The binder, a nanobody, covers a patch of beta strands and adjoining loops on UPF0235 protein A3K68_02990 from Euryarchaeota. All structures and binding effects here are predictions, made by scoring modelled interfaces rather than by experiment.

Target: MAGPIVREVEGHLVLEVVVAPGAARTEVRGEDPWRRALRIRVAAPARAGEANAELVRFLAERLRVPPSSVRIVSGARSNRKRVVLLDVPRDAVERALGTWRT

Starting binder: QVQLVESGGGLVQPGGSLRLSCAASGFIFSISNFAWFRQAPGKEREGVSWLEPFEGRTTYVDSVKDRFTISRHNANNTVYLQMNMLKPEDTAIYYCAASDSYFGGGLRENVQYWGQGTQVTVSS

Folding the sequences together gives this model.
């Protein structure tokens, strides 16, 4: 993965994600360098609440944090989402999400 | 504990202006989503405006667009609603709303915290 997938914005660790719903399994699909975002397919229908819940579950599991540490703060109704990560070191995020397998 | 306290409501003539304030505590204010909802007599509470954190999007229902402005001031943990060119149909109790996560741009069932409301009356 070229360049950082997570950035610090106003003192908070922020991950940009482009989400595709309706997948057979939830997985990271690589980086979108133009949008500076991580592509993630989610195993949930295209309904925004279900896709958002699955995204939170997946990230919390991969980062080994409670779901409350993963907060979608922007873009809940679009495929591009901004996610704040609480109480997670930057390098742990980069290691966990740099693998393309669950 | 989380608290939202609205102020700034009142009686105003049509065409007038009011600025509502919402003092917030018990949150990580800088990363929280905020909204204003309103409830006119005999109607359901409806979303008016939404504010995402950081340099995030502000959103308005069409009926208030270009008349109302939502904003935040991080240093005093306060969200504002500037209401200009007020009309009798803007008469309602206005509620500050907040969530730790994005709450779906107007879906009141996604609101995590509510204020007690402040009355705005626009009399002809």
């Amino acid at each position: 993965m070229a360049g950082p997938i997570v950035r610090e914005v106003e003192g908070h660790l922020v991950l940009e994600v482009v989400v595709a719903p309706g997948a057979a399994r939830t997985e990271v699909r690589g980086e979108d360098p133009w949008r500076r975002a991580l592509r993630i397919r989610v195993a949930a229908p295209a309904r925004a609440g279900e896709a958002n819940a699955e995204l939170v579950r997946f990230l919390a599991e991969r980062l080994r944090v409670p779901p409350s540490s993963v907060r979608i703060v922007s873009g809940a109704r679009s495929n591009r989402k901004r996610v704040v990560l609480l109480d997670v070191p930057r390098d742990a995020v980069e290691r966990a999400l740099g693998t393309w397998r669950t | 504990q989380v608290q939202l306290v609205e102020s700034g409501g009142g009686l105003v003539q049509p065409g007038g202006s009011l600025r509502l304030s919402c003092a917030a505590s018990g949150f990580i204010f800088s990363i929280s989503n905020f909204a204003w909802f309103r409830q006119a007599p005999g109607k359901e509470r409806e979303g008016v405006s939404w504010l995402e954190p950081f340099e995030g999007r502000t959103t308005y229902v069409d009926s208030v667009k270009d008349r109302f402005t939502i904003s935040r001031h991080n240093a005093n943990n306060t969200v504002y609603l500037q209401m200009n060119m007020l009309k009798p149909e803007d008469t309602a109790i206005y509620y500050c709303a907040a969530s730790d996560s994005y709450f779906g741009g107007g879906l009141r069932e996604n609101v995590q915290y509510w204020g007690q409301g402040t009355q705005v009356t626009v009399s002809s």

Numbering runs sequentially along each chain, not by an antibody scheme. Every edit is in the binder, and each mutant is compared with the parent sequence, the best design up to that point.

In CDR1, Ser30 hydrogen-bonds to target His12, and Asn33 to the backbone of target Val73. What follows from threonine in place of Ser30 and serine in place of Asn33?

Result: Predicted affinity is lower, and no reliable pose emerges. Either hydrogen bond may have been disturbed.

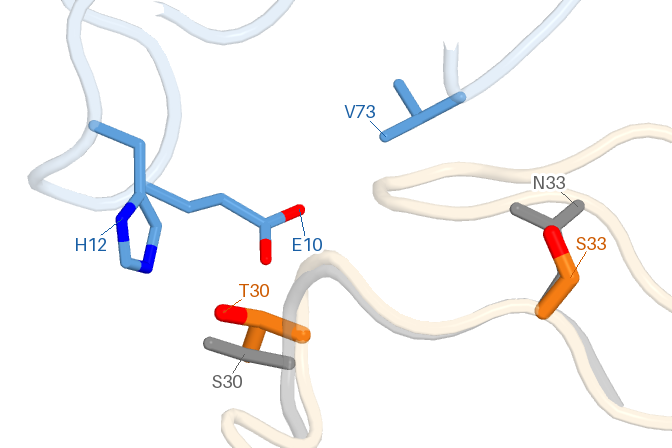
Threonine at 30 and serine at 33 near target Glu10, His12 and Val73, with old side chains gray, new ones orange and target residues blue. Here and below, any dashes link polar atoms that lie close in one sampled model; the discussion ignores those that don't recur across predictions.

Phe54 in CDR2 lies against target Val9, Glu10, His12, Val14, Arg82 and Val84, while Asp100 in CDR3 forms a salt bridge with target Arg71. How does a mutant fare with aspartate in place of Phe54 and histidine in place of Asp100?

Result: It ranks far lower and cannot be placed with confidence. A charge probably suits the valine-rich patch badly, and histidine gives up the acid facing Arg71.

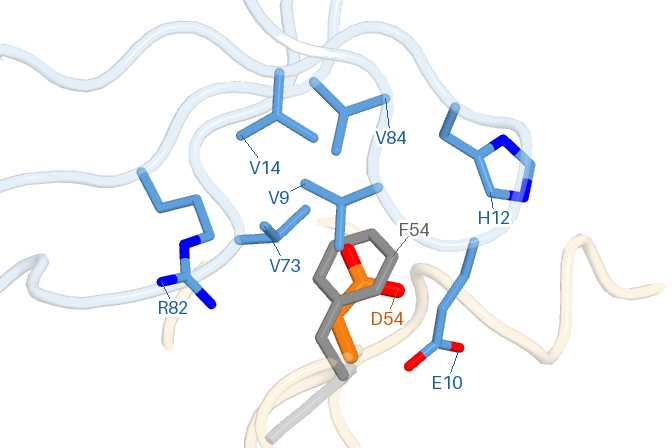
Aspartate at 54 with target Val9, Val14, Arg82 and Val84.

Phe103 in CDR3 makes no consistent contact with the target. What does asparagine in place of Phe103 do?

Result: This is a better predicted binder and becomes the parent sequence. Asn103 hydrogen-bonds to the backbone of target Val70 and Ile72, meets helix residue Val56, and bonds backbone to backbone with target Ala53. A small amide can probably satisfy exposed backbone groups as a phenyl ring cannot.

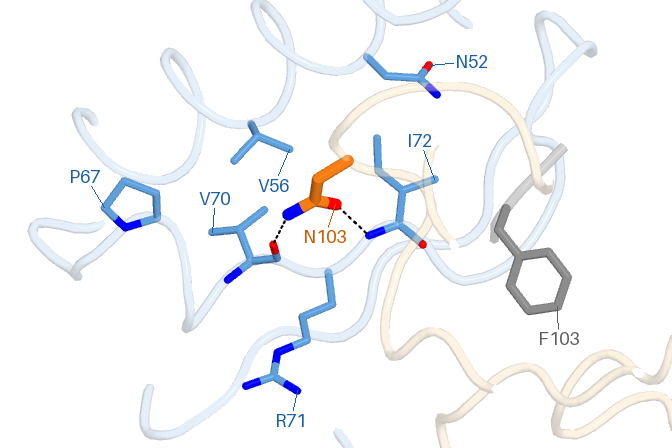
Asparagine at 103 with target Val56, Val70 and Ile72.

Ile31 touches target His12, Val84 and Leu86, and Asp100 pairs with target Arg71. What about valine in place of Ile31 and glutamate in place of Asp100?

Result: Predicted affinity is higher, and both edits are carried forward. Val31 keeps His12 and Val84, while Glu100 retains the salt bridge and also rests against Arg71. Glutamate's longer reach may help, though neither edit is tested alone.

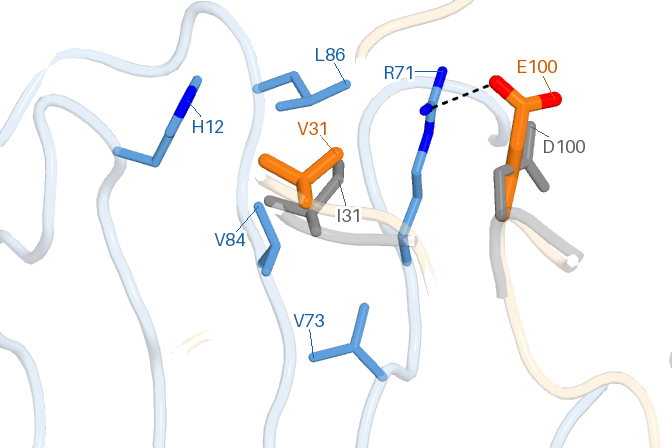
Valine at 31 and glutamate at 100 with target His12, Arg71 and Val84.

Asn33 bonds to the backbone of target Val73, and Glu55 only grazes target Arg82. Does it matter to have valine in place of Asn33 and aspartate in place of Glu55?

Result: The mutant ranks about level, so the parent sequence stays. Val33 only brushes Val73, and Asp55 remains marginal to Arg82. The lost hydrogen bond seems dispensable.

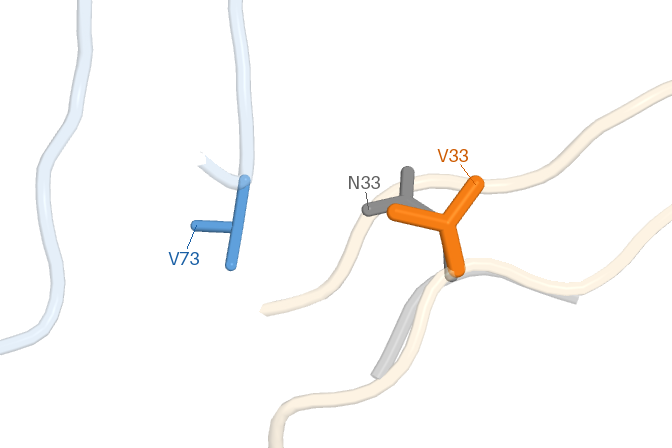
Valine at 33 beside target Val73.

Gly105 in CDR3 lightly touches Ala48 and Gly49 of the target helix. What is the effect of leucine in place of Gly105?

Result: The mutant is inferior by the score. Leu105 finds no lasting contact, so the loop may need glycine's flexibility or small size.

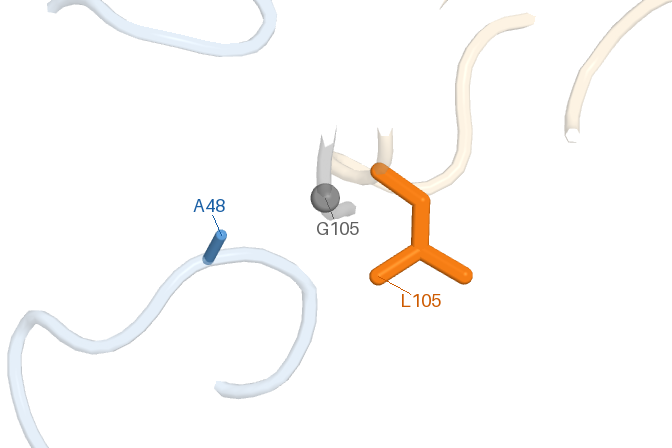
Leucine at 105 near target Ala48.

Glu52 hydrogen-bonds to target Ser74, and Phe54 covers target Val9, Glu10, Val14, Val73 and Val84. What happens with leucine in place of Glu52 and alanine in place of Phe54?

Result: Predicted affinity is much lower, and the binder shifts. Leu52 loses Ser74, while Ala54 reaches Val73 and Ser74 but leaves the other valines. Losing the ring's coverage, the hydrogen bond or both is the likely cost.

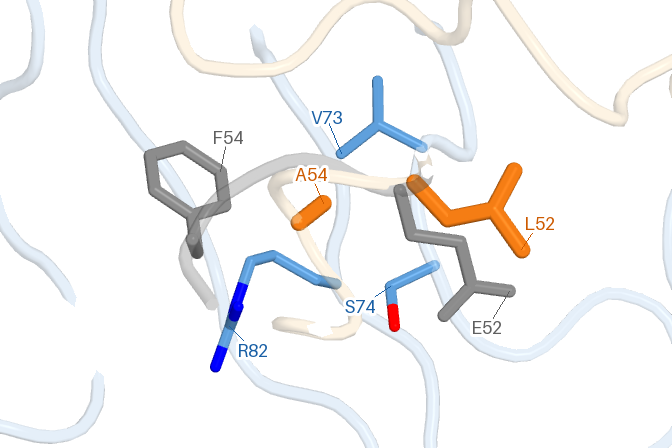
Leucine at 52 and alanine at 54 with target Val73, Ser74 and Arg82.

Tyr102 bonds backbone to backbone with target Ile72 and lies along Ile72, Val73, Ser74 and Ala76; Gly104 skims the target helix. How do valine in place of Tyr102 and leucine in place of Gly104 compare?

Result: Predicted affinity is essentially unchanged, and neither edit is kept. Val102 preserves all those contacts, and Leu104 hardly engages the target. An aromatic ring at 102 appears unnecessary.

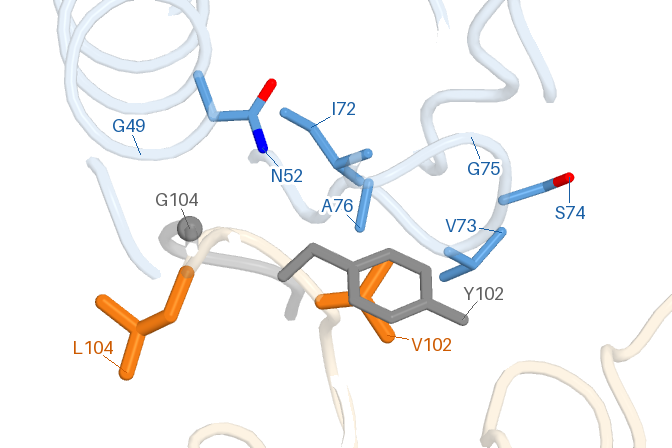
Valine at 102 and leucine at 104 with target Asn52, Ile72, Val73 and Ala76.

Tyr102 lies along that same target stretch, from Ile72 to Ala76. What does aspartate in place of Tyr102 bring?

Result: A poorer predicted binder. The backbone bond survives, but packing shrinks to Ala76 alone. A short, charged side chain probably covers this largely nonpolar stretch poorly.

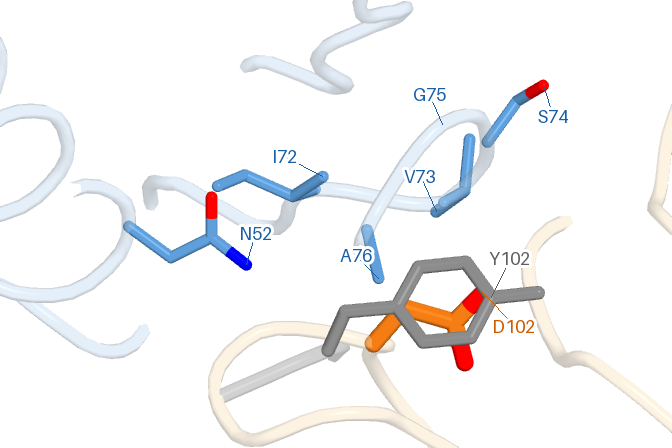
Aspartate at 102 with target Ile72, Val73, Ser74 and Ala76.

In the current parent's model, Asn103 makes only slight contact with target Gly49 and Asn52. How does leucine in place of Asn103 rank?

Result: It ranks far lower. Leu103 holds no stable contact, and neighboring Ser101 loses target Arg71 and Ile72. The parent's faint contacts at 103 do not explain so large a drop, but leucine, like phenylalanine, cannot make the side-chain hydrogen bonds seen earlier.

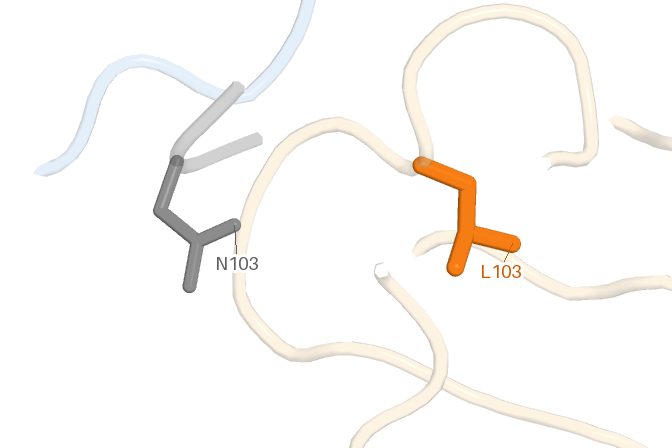
Leucine at 103, with no target residue near enough to draw.

Val31 rests on target His12 and Val84, and Glu52 bonds to target Ser74. What comes of isoleucine in place of Val31 and leucine in place of Glu52?

Result: The mutant is far inferior by the score, with no dependable pose. Isoleucine was accommodated in earlier designs, so suspicion falls on Leu52, whose side chain cannot hydrogen-bond to serine.

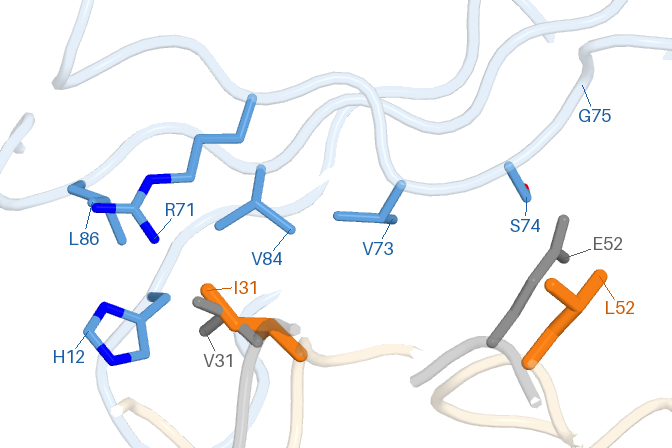
Isoleucine at 31 and leucine at 52 with target His12, Ser74 and Val84.

Asn33 bonds to the backbone of target Val73, and Pro53 sits against the same residue. What is the outcome of valine in place of Asn33 and valine in place of Pro53?

Result: This mutant ranks higher and becomes the parent sequence. Val33 scarcely reaches Val73, and Val53 has no regular contact. Elsewhere, Val31 trades target His12 for Val73, Glu55 gains a salt bridge with target Arg82, and Glu100 loses its bridge to target Arg71. Removing proline may let CDR2 settle differently, though that edit is not isolated.

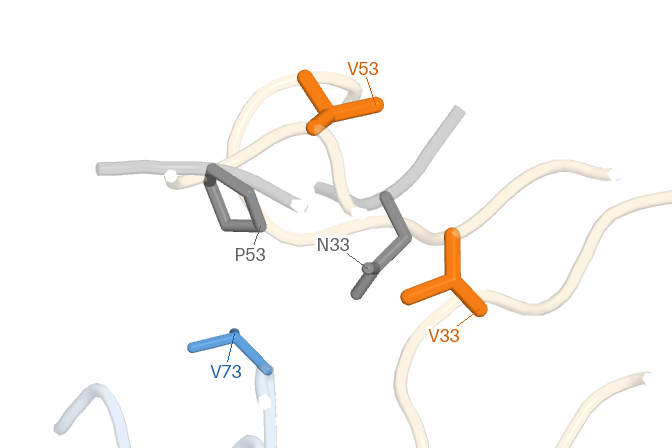
Valines at 33 and 53 near target Val73.

Ile28 in CDR1 makes only glancing contact with target Arg71 and Leu86. What does serine in place of Ile28 change?

Result: Predicted affinity is far lower, and the pose is uncertain. Such slight contacts do not account for this; isoleucine may support the shape of CDR1.

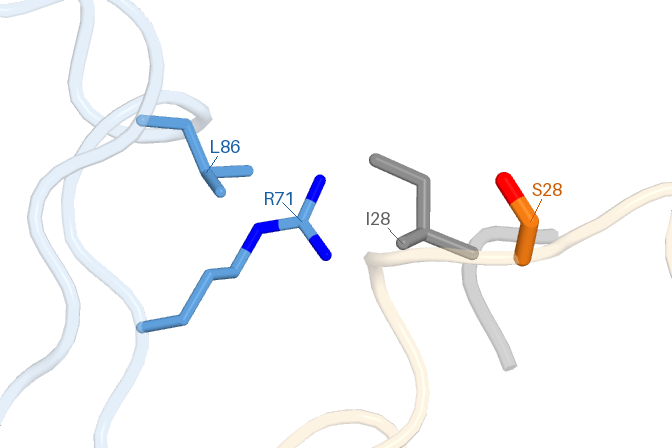
Serine at 28 near target Arg71 and Leu86.

Val33 brushes target Val73, and Glu55 pairs with target Arg82. How does the design respond to threonine in place of Val33 and lysine in place of Glu55?

Result: It is a much poorer predicted binder. Thr33 is out of steady contact, and Lys55 touches target Ser74 instead of Arg82. Repulsion between lysine and arginine is plausible, though threonine may contribute.

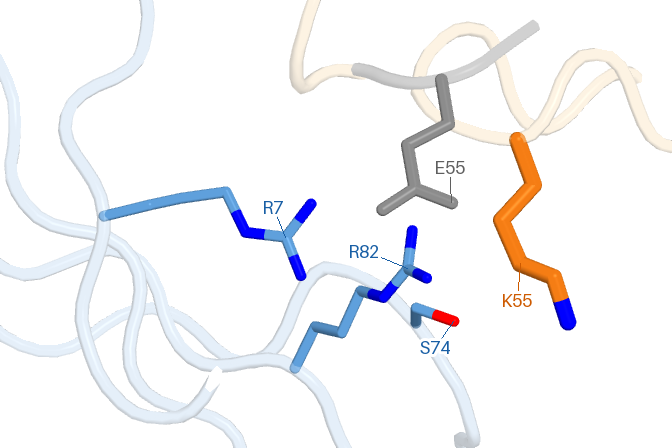
Lysine at 55 with target Arg7, Ser74 and Arg82.

Tyr102 now also bonds through its backbone to target Asn52, while still covering Ile72, Val73, Ser74 and Ala76. What about glutamine in place of Tyr102?

Result: The mutant ranks lower. Gln102 keeps the backbone bonds and adds hydrogen bonds to the backbone of Val73 and Ala76, but no longer packs against Val73 or Ser74. Packing seems worth more here than extra polar bonds.

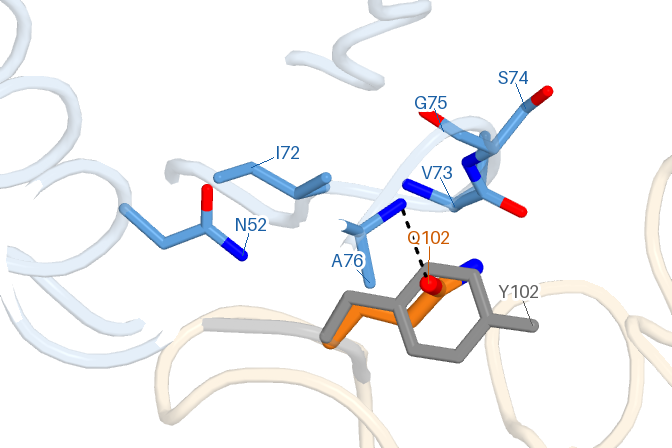
Glutamine at 102 with target Ile72, Val73, Ser74 and Ala76.

Glu100 now only grazes target Arg71, and Gly105 skims the target helix. What follows from histidine in place of Glu100 and histidine in place of Gly105?

Result: Predicted affinity is much lower, with no trustworthy pose. Bulk at 105 may again be unwelcome, and losing the acid near Arg71 may add to the cost.

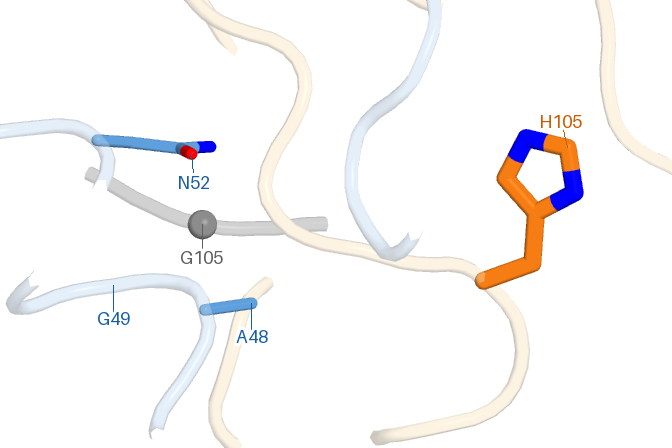
Histidine at 105 near target Ala48, Gly49 and Asn52.

Ile28 lightly touches target Arg71 and Leu86, while Tyr102 lines the target from Ile72 to Ala76. How do threonine in place of Ile28 and glycine in place of Tyr102 fare?

Result: The mutant is far inferior by the score, and its placement is unresolved. Position 28 again turns polar and glycine has no side chain to pack, so either could be responsible.

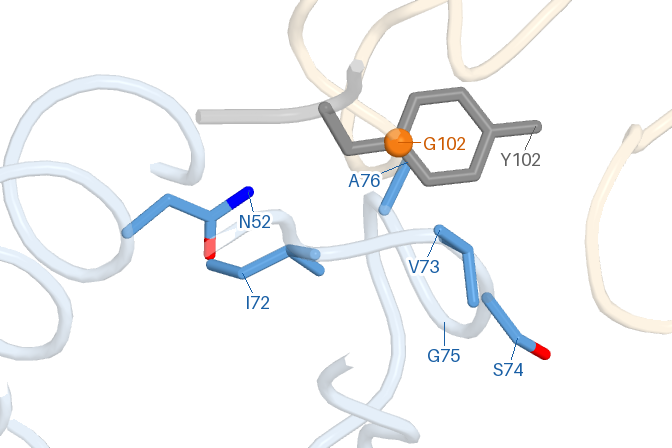
Glycine at 102 with target Ile72, Val73, Ser74 and Ala76.

Tyr102 covers target Ile72 and its neighbors, and Gly104 just reaches target Gly49. What is the effect of lysine in place of Tyr102 and isoleucine in place of Gly104?

Result: It ranks much lower, without a convincing pose. Since leucine was tolerated at 104, the charge at 102 is the likelier cause, although isoleucine's branching could strain the loop.

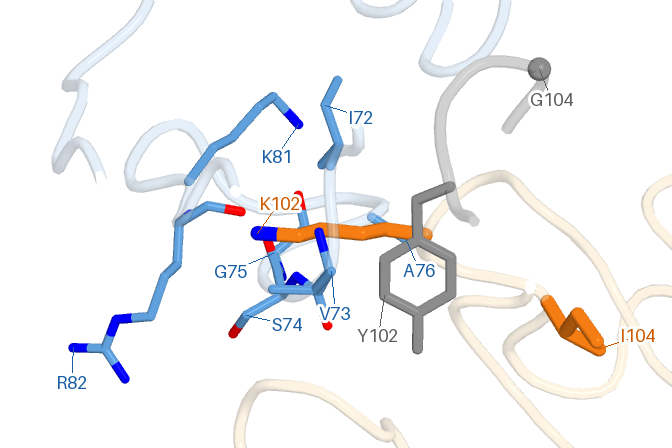
Lysine at 102 and isoleucine at 104 with target Ile72, Val73, Ala76 and Arg82.

Ser101 leans on target Arg71, and Tyr102 on the stretch just beyond. What happens with glycine in place of Ser101 and arginine in place of Tyr102?

Result: This is a far poorer predicted binder. Gly101 loses Arg71, and Arg102 keeps the backbone bond to target Ile72 but packs only against Ala76. Both losses probably loosen CDR3.

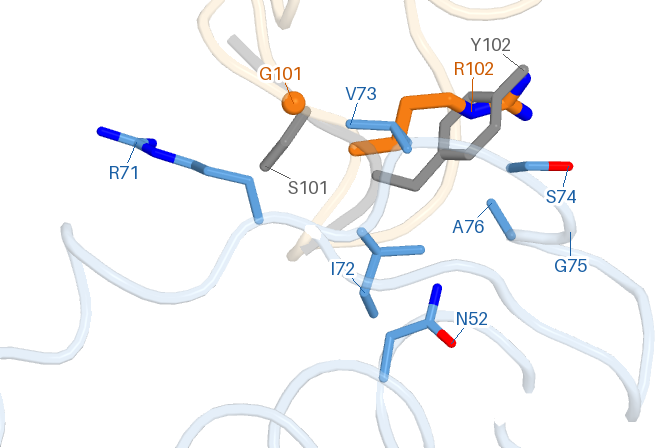
Glycine at 101 and arginine at 102 with target Arg71, Ile72 and Ala76.

The best design carries valine in place of Ile31, Asn33 and Pro53, glutamate in place of Asp100, and asparagine in place of Phe103. It ranks far above the start, with a confidently predicted interface.

Best binder: QVQLVESGGGLVQPGGSLRLSCAASGFIFSVSVFAWFRQAPGKEREGVSWLEVFEGRTTYVDSVKDRFTISRHNANNTVYLQMNMLKPEDTAIYYCAASESYNGGGLRENVQYWGQGTQVTVSS

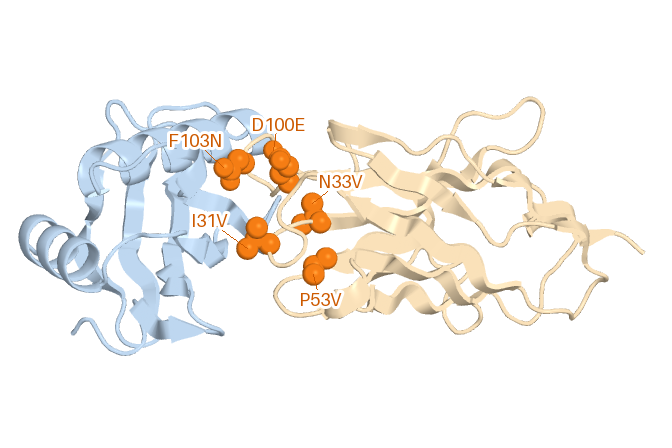
The whole final complex, target pale blue and binder pale orange, with side chains that differ from the start as orange spheres.

For this target, the predictions favor a binder that covers the strand valines and hydrogen-bonds to the backbone around Ile72. Binder Phe54 supplies a large nonpolar face for target Val9, Val14, Val73 and Val84, helped by Val31. In CDR3, Ser101 rests on target Arg71, position 102 does best with tyrosine or apparently valine, and Asn103 offers a small amide to the backbone of target Val70 and Ile72. Glutamates at 52 and 55 suit target Ser74 and Arg82, though that evidence comes from paired edits.

The predictions disfavor charged residues or glutamine at 102, bulky nonpolar residues at 103, and replacing Ile28 with a small polar residue or Gly105 with a large one. Less certainly, they argue against leucine at 52, a small or charged residue at 54, lysine at 55 and histidine at 100.